The site on this DUF6876 domain-containing protein from Acaryochloris thomasi RCC1774 posed a problem of mixed chemistry. Aromatic and aliphatic side chains, presented by a helix and a neighbouring loop, lay among charged residues and beside a stretch of backbone available for hydrogen bonding. A binder covering such a surface displaces water from polar and nonpolar groups alike, so it must accommodate both. The candidate was a helical minibinder of 63 residues.

Target sequence: MKPKELEQRLRQFQPSPTRHRHFTGLLYTDGILYIIEKLEIEWLVLAIATHQKGTSITASKELQQFQCWKFHNGSTPVLFCYRDRLNTSPEFGRQVRATAFPLPELELFVVEGCLMLPSEYEGS

Starting binder sequence: MSKEIKELFKIMEDVADKHPTRPQILKIVDLIIKAAIIVGFSLEEVKVLENAFMDYAKEELNK

Predicted structure:
Amino acid sequence: MKPKELEQRLRQFQPSPTRHRHFTGLLYTDGILYIIEKLEIEWLVLAIATHQKGTSITASKELQQFQCWKFHNGSTPVLFCYRDRLNTSPEFGRQVRATAFPLPELELFVVEGCLMLPSEYEGS
Amino acid sequence: MSKEIKELFKIMEDVADKHPTRPQILKIVDLIIKAAIIVGFSLEEVKVLENAFMDYAKEELNK
Repeated sequence: MKPKELEQRLRQFQPSPTRHRHFTGLLYTDGILYIIEKLEIEWLVLAIATHQKGTSITASKELQQFQCWKFHNGSTPVLFCYRDRLNTSPEFGRQVRATAFPLPELELFVVEGCLMLPSEYEGS
Repeated sequence: MSKEIKELFKIMEDVADKHPTRPQILKIVDLIIKAAIIVGFSLEEVKVLENAFMDYAKEELNK
């Protein structure tokens, strides 16, 4: 699938009450199910899920209500977590080693324990 | 490395004949290992995933 077609497809997902349960306990939407199945990026979901158990998130009610995750794909891929959509100062950042992800970046939200695409977030 | 991973395999063998199925268990282990390599998970992060799997398996066994 071409990058522009993928980006357009991801924007077509809409808010929905449907929730899937990952084995890690993290809930996720139809949009996340799509990218897991089509792009084989469950490693990203696992990375986000491990951080839900970390003290920086478990000690913060603000982060438990809303997190903005940004994956920057490039020569040095990095994953950032922000407490808001302004992305001014990350709460956490880490390098990842290798990825075949077709987009230059991916933005995801975790909203009250549910991982979703931005197009699936009703608070926009 | 070896102790935590061996414990995970032991527990998965104990669950595999009941539910989830053995192929589903092996797939989850494979995903954890692949993610650890790709992301560079620490032993602590692998333990978090092991504990999450244990909770999942216990819930499935209690159904």

All structures and outcomes described here were computed, and none was tested in the laboratory.

In the starting model, the binder met the target through its second and third helices and the loop between them. Binder residues A35, I38, V39, F41, V48 and L49 covered the target helix running from W43 to K53, while binder residues I28, I32, F53 and Y56 gathered around target F23. Each variant was made from, and compared with, the best design available at that point, termed the parent sequence.

The change V39S, in the binder's second helix, was predicted to destabilize the complex. The valine had rested against target W43, A47 and R94 and formed a backbone hydrogen bond with R94, whereas the serine variant could not be placed reliably on the target. Serine retains the backbone groups, so the likelier cause was the substitution of a small hydroxyl-bearing side chain in a largely nonpolar setting.

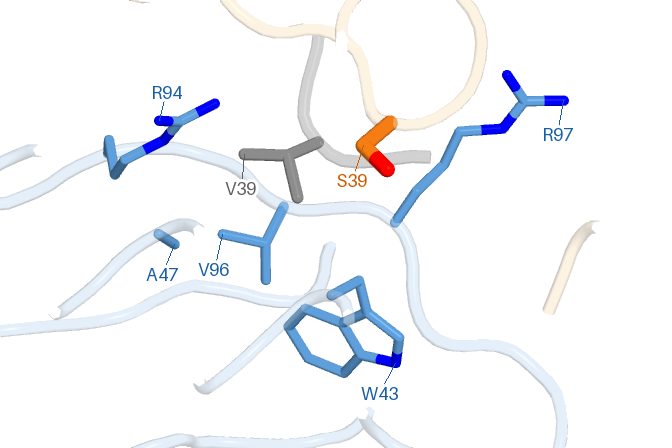
The V39S change, with the old side chain in gray, the new one in orange, and target W43, A47, R94, V96 and R97 in blue. In every panel, a dashed line is a polar contact in that particular model; some don't hold up in repeat predictions, and the text doesn't count them.

With I37V, computed binding went down. Binder I37 had engaged target R97 through a backbone hydrogen bond, and the variant gave no dependable bound structure. Valine is only a methylene group shorter and offers the same backbone, so that contact did not explain the loss.

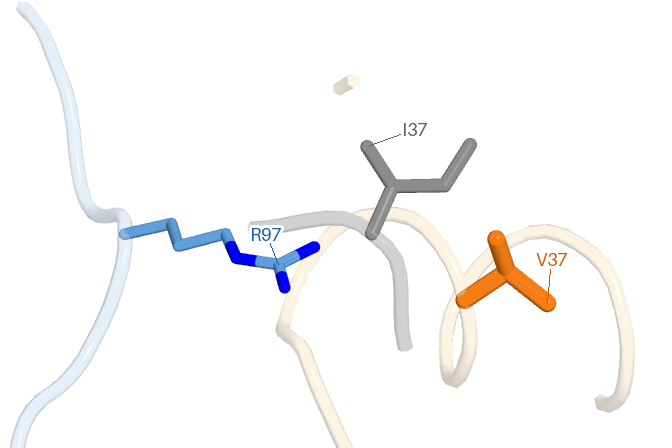
The I37V change, shown with target R97.

Making I38M and Y56S together was predicted to impair binding. Binder I38 had lain against target W43 while pairing its backbone with that of R97, and Y56, in the third helix, had touched target F23. The variant's position on the target was uncertain. Either the more flexible methionine or the removal of the aromatic ring could have been responsible, and their effects could not be separated.

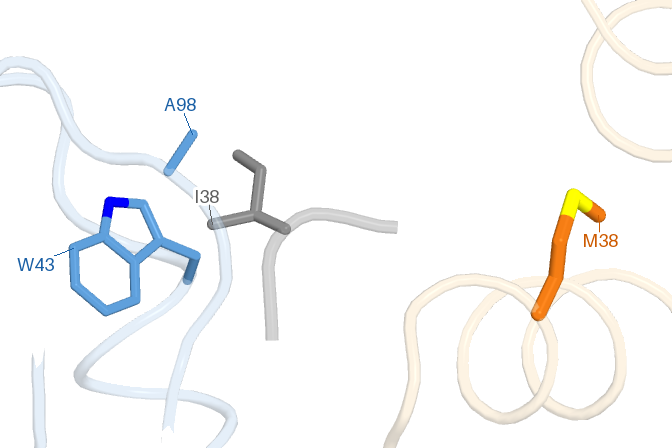
The I38M change with target W43 and A98, the variant superimposed on the parent's pose.

F41W, in the loop joining the second and third helices, produced a predicted loss. The phenylalanine had sat on target L46, A47 and T50, but no trustworthy arrangement emerged for tryptophan. Both are aromatic, which suggested that this surface was sensitive to the size or shape of the ring.

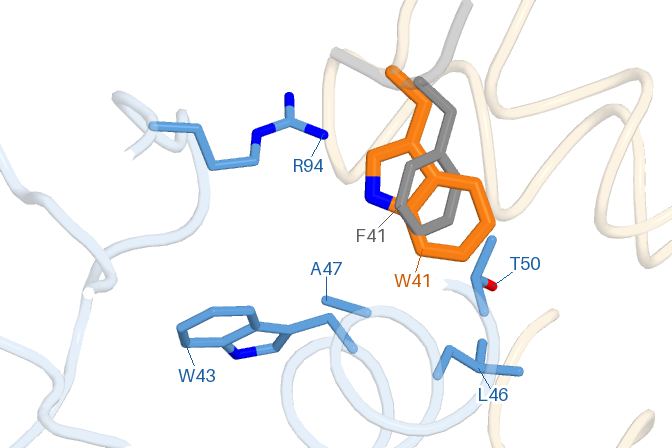
The F41W change among target W43, L46, A47, T50 and R94.

In the third helix, E45L was predicted to destabilize the complex. The glutamate had formed a salt bridge with target R94, which leucine cannot make, and the binding mode became uncertain. Loss of the charge pair was a plausible cause.

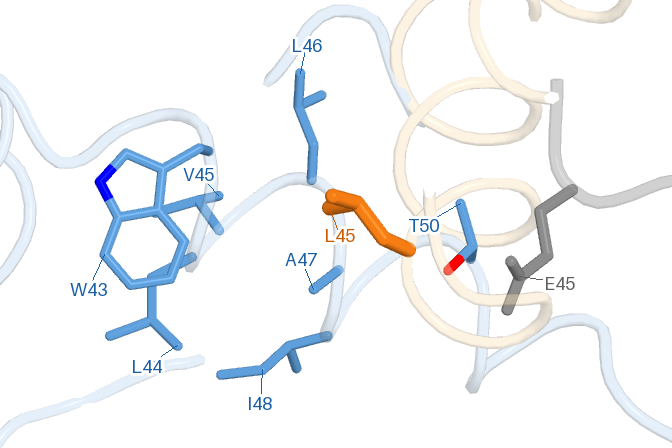
The E45L change overlaid on the parent's pose, with target residues including W43, L46, A47 and T50.

Computed binding fell with F41R. The phenylalanine's contacts with target L46, A47 and T50 gave way to a poorly defined complex, perhaps because a charged guanidinium group is costly to bury on a mostly nonpolar patch. Taken with the tryptophan result, this pointed to a preference for a hydrophobic group of about phenylalanine's size.

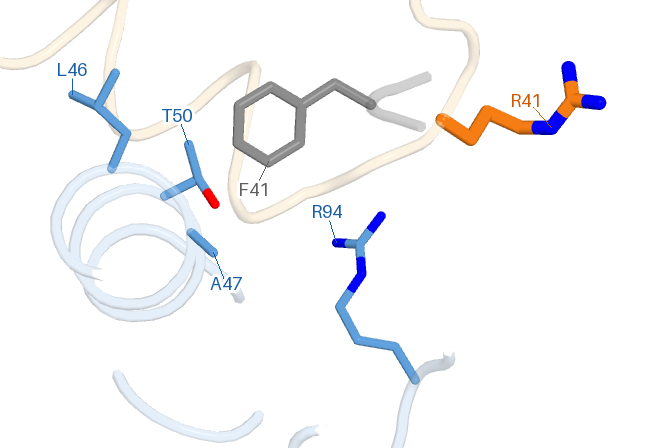
The F41R change placed on the parent's pose, with target L46, A47, T50 and R94.

The charge reversal E59K was predicted to impair binding. Binder E59, late in the third helix, had been paired in a salt bridge with target R21. Lysine would turn that attraction into repulsion, although the variant was too uncertainly placed to confirm this reading.

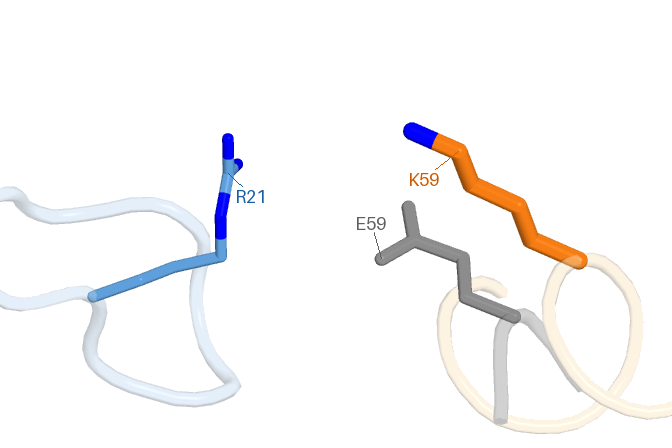
The E59K change, shown with target R21.

The combination of V39D and L49S gave a predicted loss. In the parent sequence, V39 had contacted target W43, A47 and R94, and L49 had leaned on target T50; the variant had no reliable placement. Both changes made nonpolar contact residues polar. The result agreed with that of V39S and suggested that the nearby arginine did not compensate, although the aspartate's own share remained unknown.

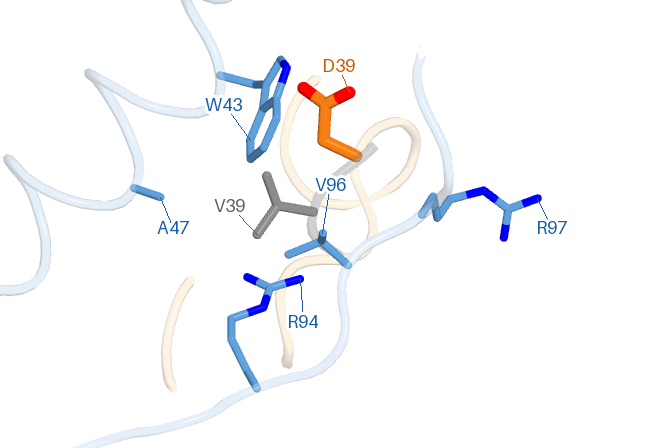
The V39D change among target W43, A47, R94, V96 and R97.

With E45A, computed binding declined. Alanine could not maintain the glutamate's salt bridge to target R94, and the bound arrangement was again unresolved. Alanine and leucine both suit helices but differ in size, so the missing carboxylate was the simplest explanation common to the two. The starting design therefore remained the parent sequence.

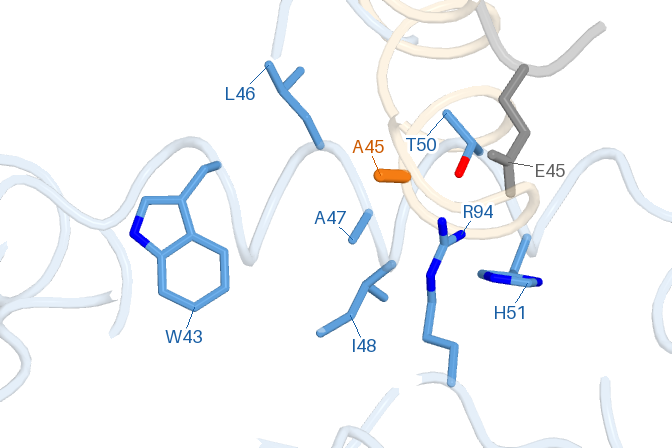
The E45A change superimposed on the parent's pose, with target residues including A47, T50, H51 and R94.

A52K, also in the third helix, was predicted to destabilize the complex. The alanine had fitted against target T24, while the lysine's contacts could not be established. A long, positively charged side chain may have been difficult to accommodate beside this target loop, particularly with target K53 in the vicinity.

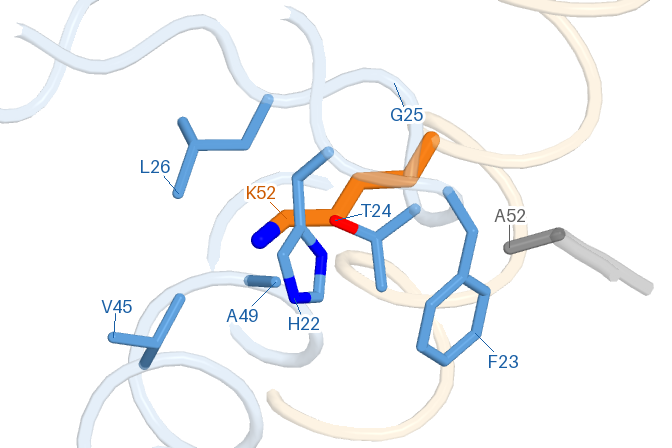
The A52K change overlaid on the parent's pose, with target residues including H22, F23, T24 and G25.

E50F, in the same helix, was predicted to improve binding. Neither the glutamate nor the phenylalanine made a persistent contact with the target, but the adjacent binder residue L49 gained one with target L46. The benefit thus appeared indirect, possibly arising from a small adjustment in how the third helix was seated. E50F was retained in the parent sequence.

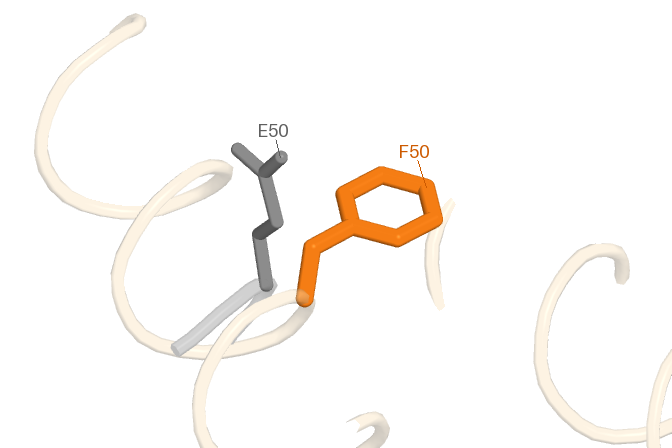
The E50F change, with no target residue near enough to be drawn.

T21G, in the loop preceding the second helix, produced a large predicted gain. This position had no lasting contact with the target before or after the change. Elsewhere, binder A52 shifted from target T24 to F23, and binder F53 lost its contact with F23. Glycine permits backbone angles that are unfavorable for threonine, so it may have relaxed the loop and let the helices settle differently, though the contacts alone did not account for the size of the effect. The parent sequence now carried T21G and E50F.

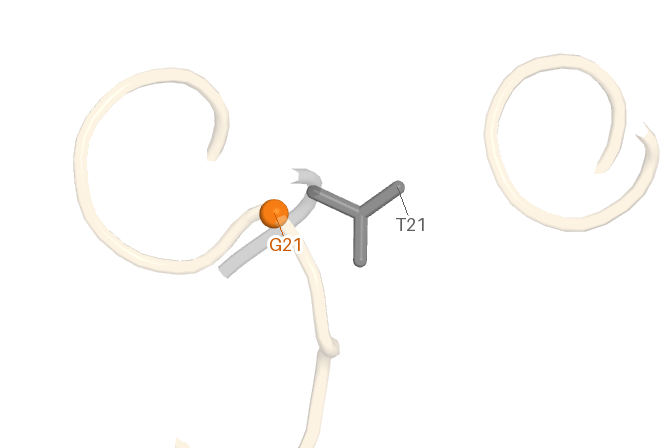
The T21G change, with no target residue within drawing range.

Introducing L31M and A52M together left computed binding essentially unchanged. Binder L31 had touched target E42 and L46, whereas M31 kept only E42, and position 52 exchanged target F23 for T24 and K53. Backbone hydrogen bonds were gained between binder I38 and target A98 and between binder V39 and target R94, while V39 parted from target A47 and binder F41 from target T50. These shifts may have offset one another. Neither methionine was kept.

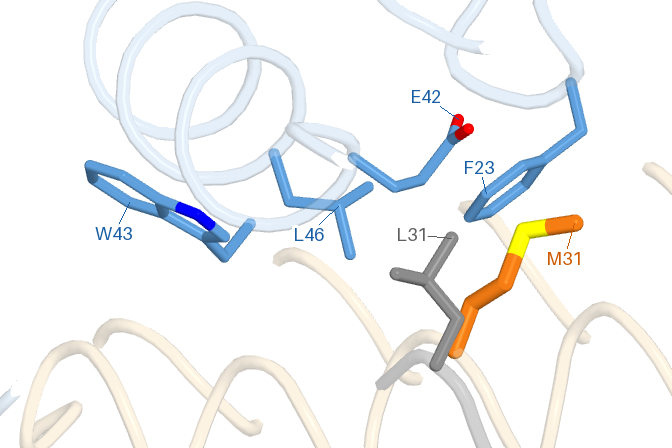
The L31M change among target F23, E42, W43 and L46.

With L26K and L31D, both in the second helix, computed binding went up. Position 26 made no consistent target contact as either leucine or lysine. At position 31, the aspartate lost the leucine's contact with target L46 and stayed against target E42, bringing like charges close together, so the contacts offered no explanation for the gain. Lysine may have suited a solvent-facing position better than leucine, but neither change was tested alone and neither could be credited. Both entered the parent sequence.

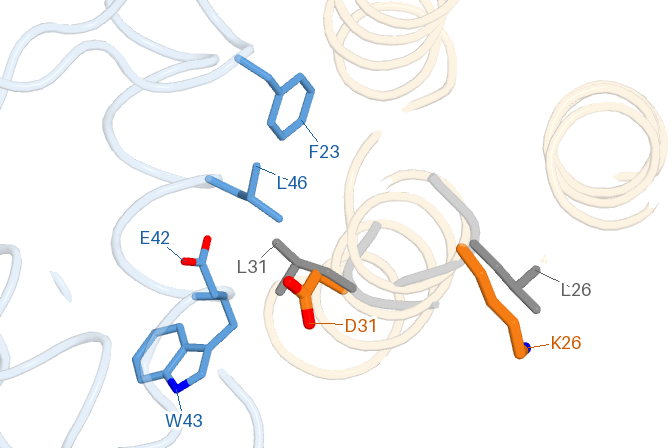
The L31D and L26K changes, shown with target F23, E42, W43 and L46.

I28V was predicted to have little effect on the complex. Valine lay against target F23 just as isoleucine had, suggesting that a somewhat smaller branched side chain sufficed there. The parent sequence kept I28.

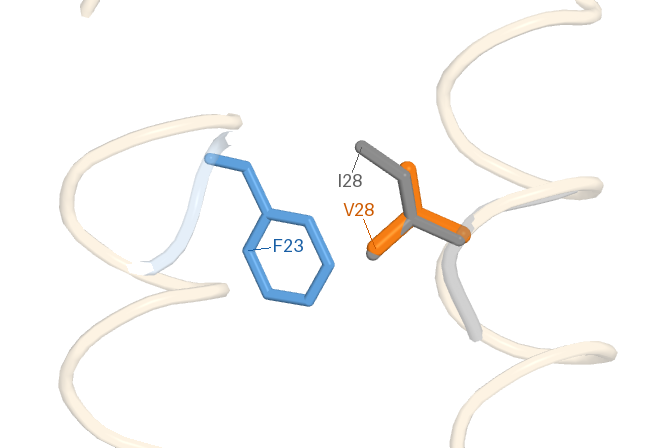
The I28V change, shown with target F23.

Computed binding held roughly level with A52L. The alanine had contacted target F23, and leucine preserved that contact while also reaching target T24 and K53. The broader coverage brought no evident advantage, and the change was not adopted. Together with the variant containing A52M, this implied that the predicted loss with lysine owed more to charge than to bulk, although lysine had been tested in an earlier parent sequence.

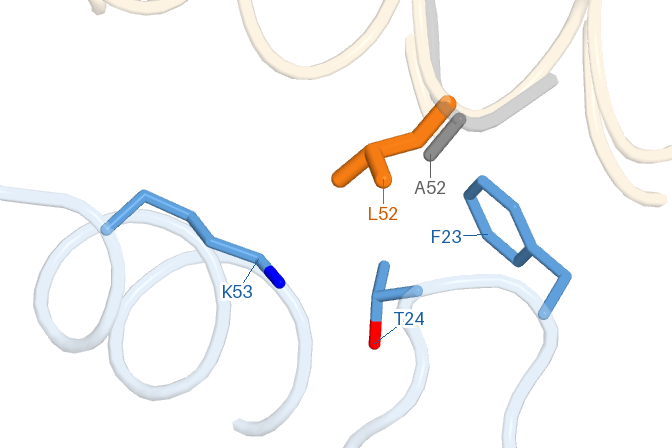
The A52L change among target F23, T24 and K53.

The best design overall combined T21G, L26K, L31D and E50F. It represented a large predicted gain over the starting binder, and its interface was modelled with confidence.

Final binder sequence: MSKEIKELFKIMEDVADKHPGRPQIKKIVDDIIKAAIIVGFSLEEVKVLFNAFMDYAKEELNK

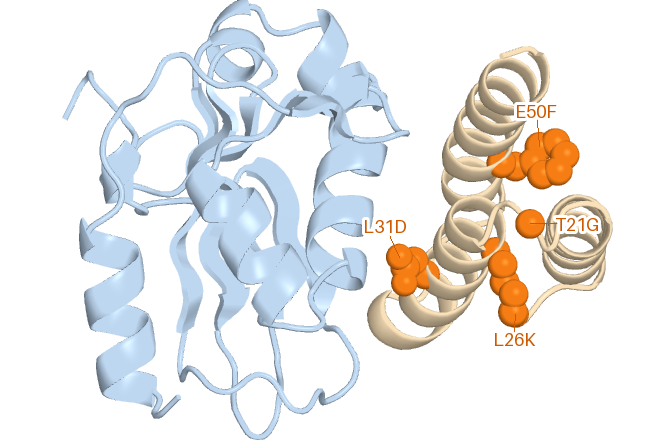
The whole final complex, with the target in pale blue, the binder in pale orange, and side chains differing from the start as orange spheres.

Taken together, the predictions favored a binder that covered the target helix with well-fitted nonpolar side chains: A35, I38 and V39 around target W43, phenylalanine at position 41 over target L46, A47 and T50, and V48 and L49 on target T50. A second cluster, binder I28, I32, A52 and Y56, surrounded target F23 and tolerated valine at 28 or leucine at 52 in the improved design. Polar interactions bordered these patches. Binder I37 and I38 made backbone hydrogen bonds with target R97, as did binder G40 with target R94, and binder K34 paired with target E40. Glutamate was preferred at position 45, opposite target R94, and was also preferred to lysine at 59, although its salt bridge to target R21 was absent from the final model.

The predictions argued against a polar residue at binder position 39, tryptophan or arginine at 41, removal of the charge at 45, lysine at 52, shortening of I37, and the pairing of I38M with Y56S. They favored keeping the central contact residues intact while varying the positions around and behind them, most clearly by placing glycine in the loop at position 21.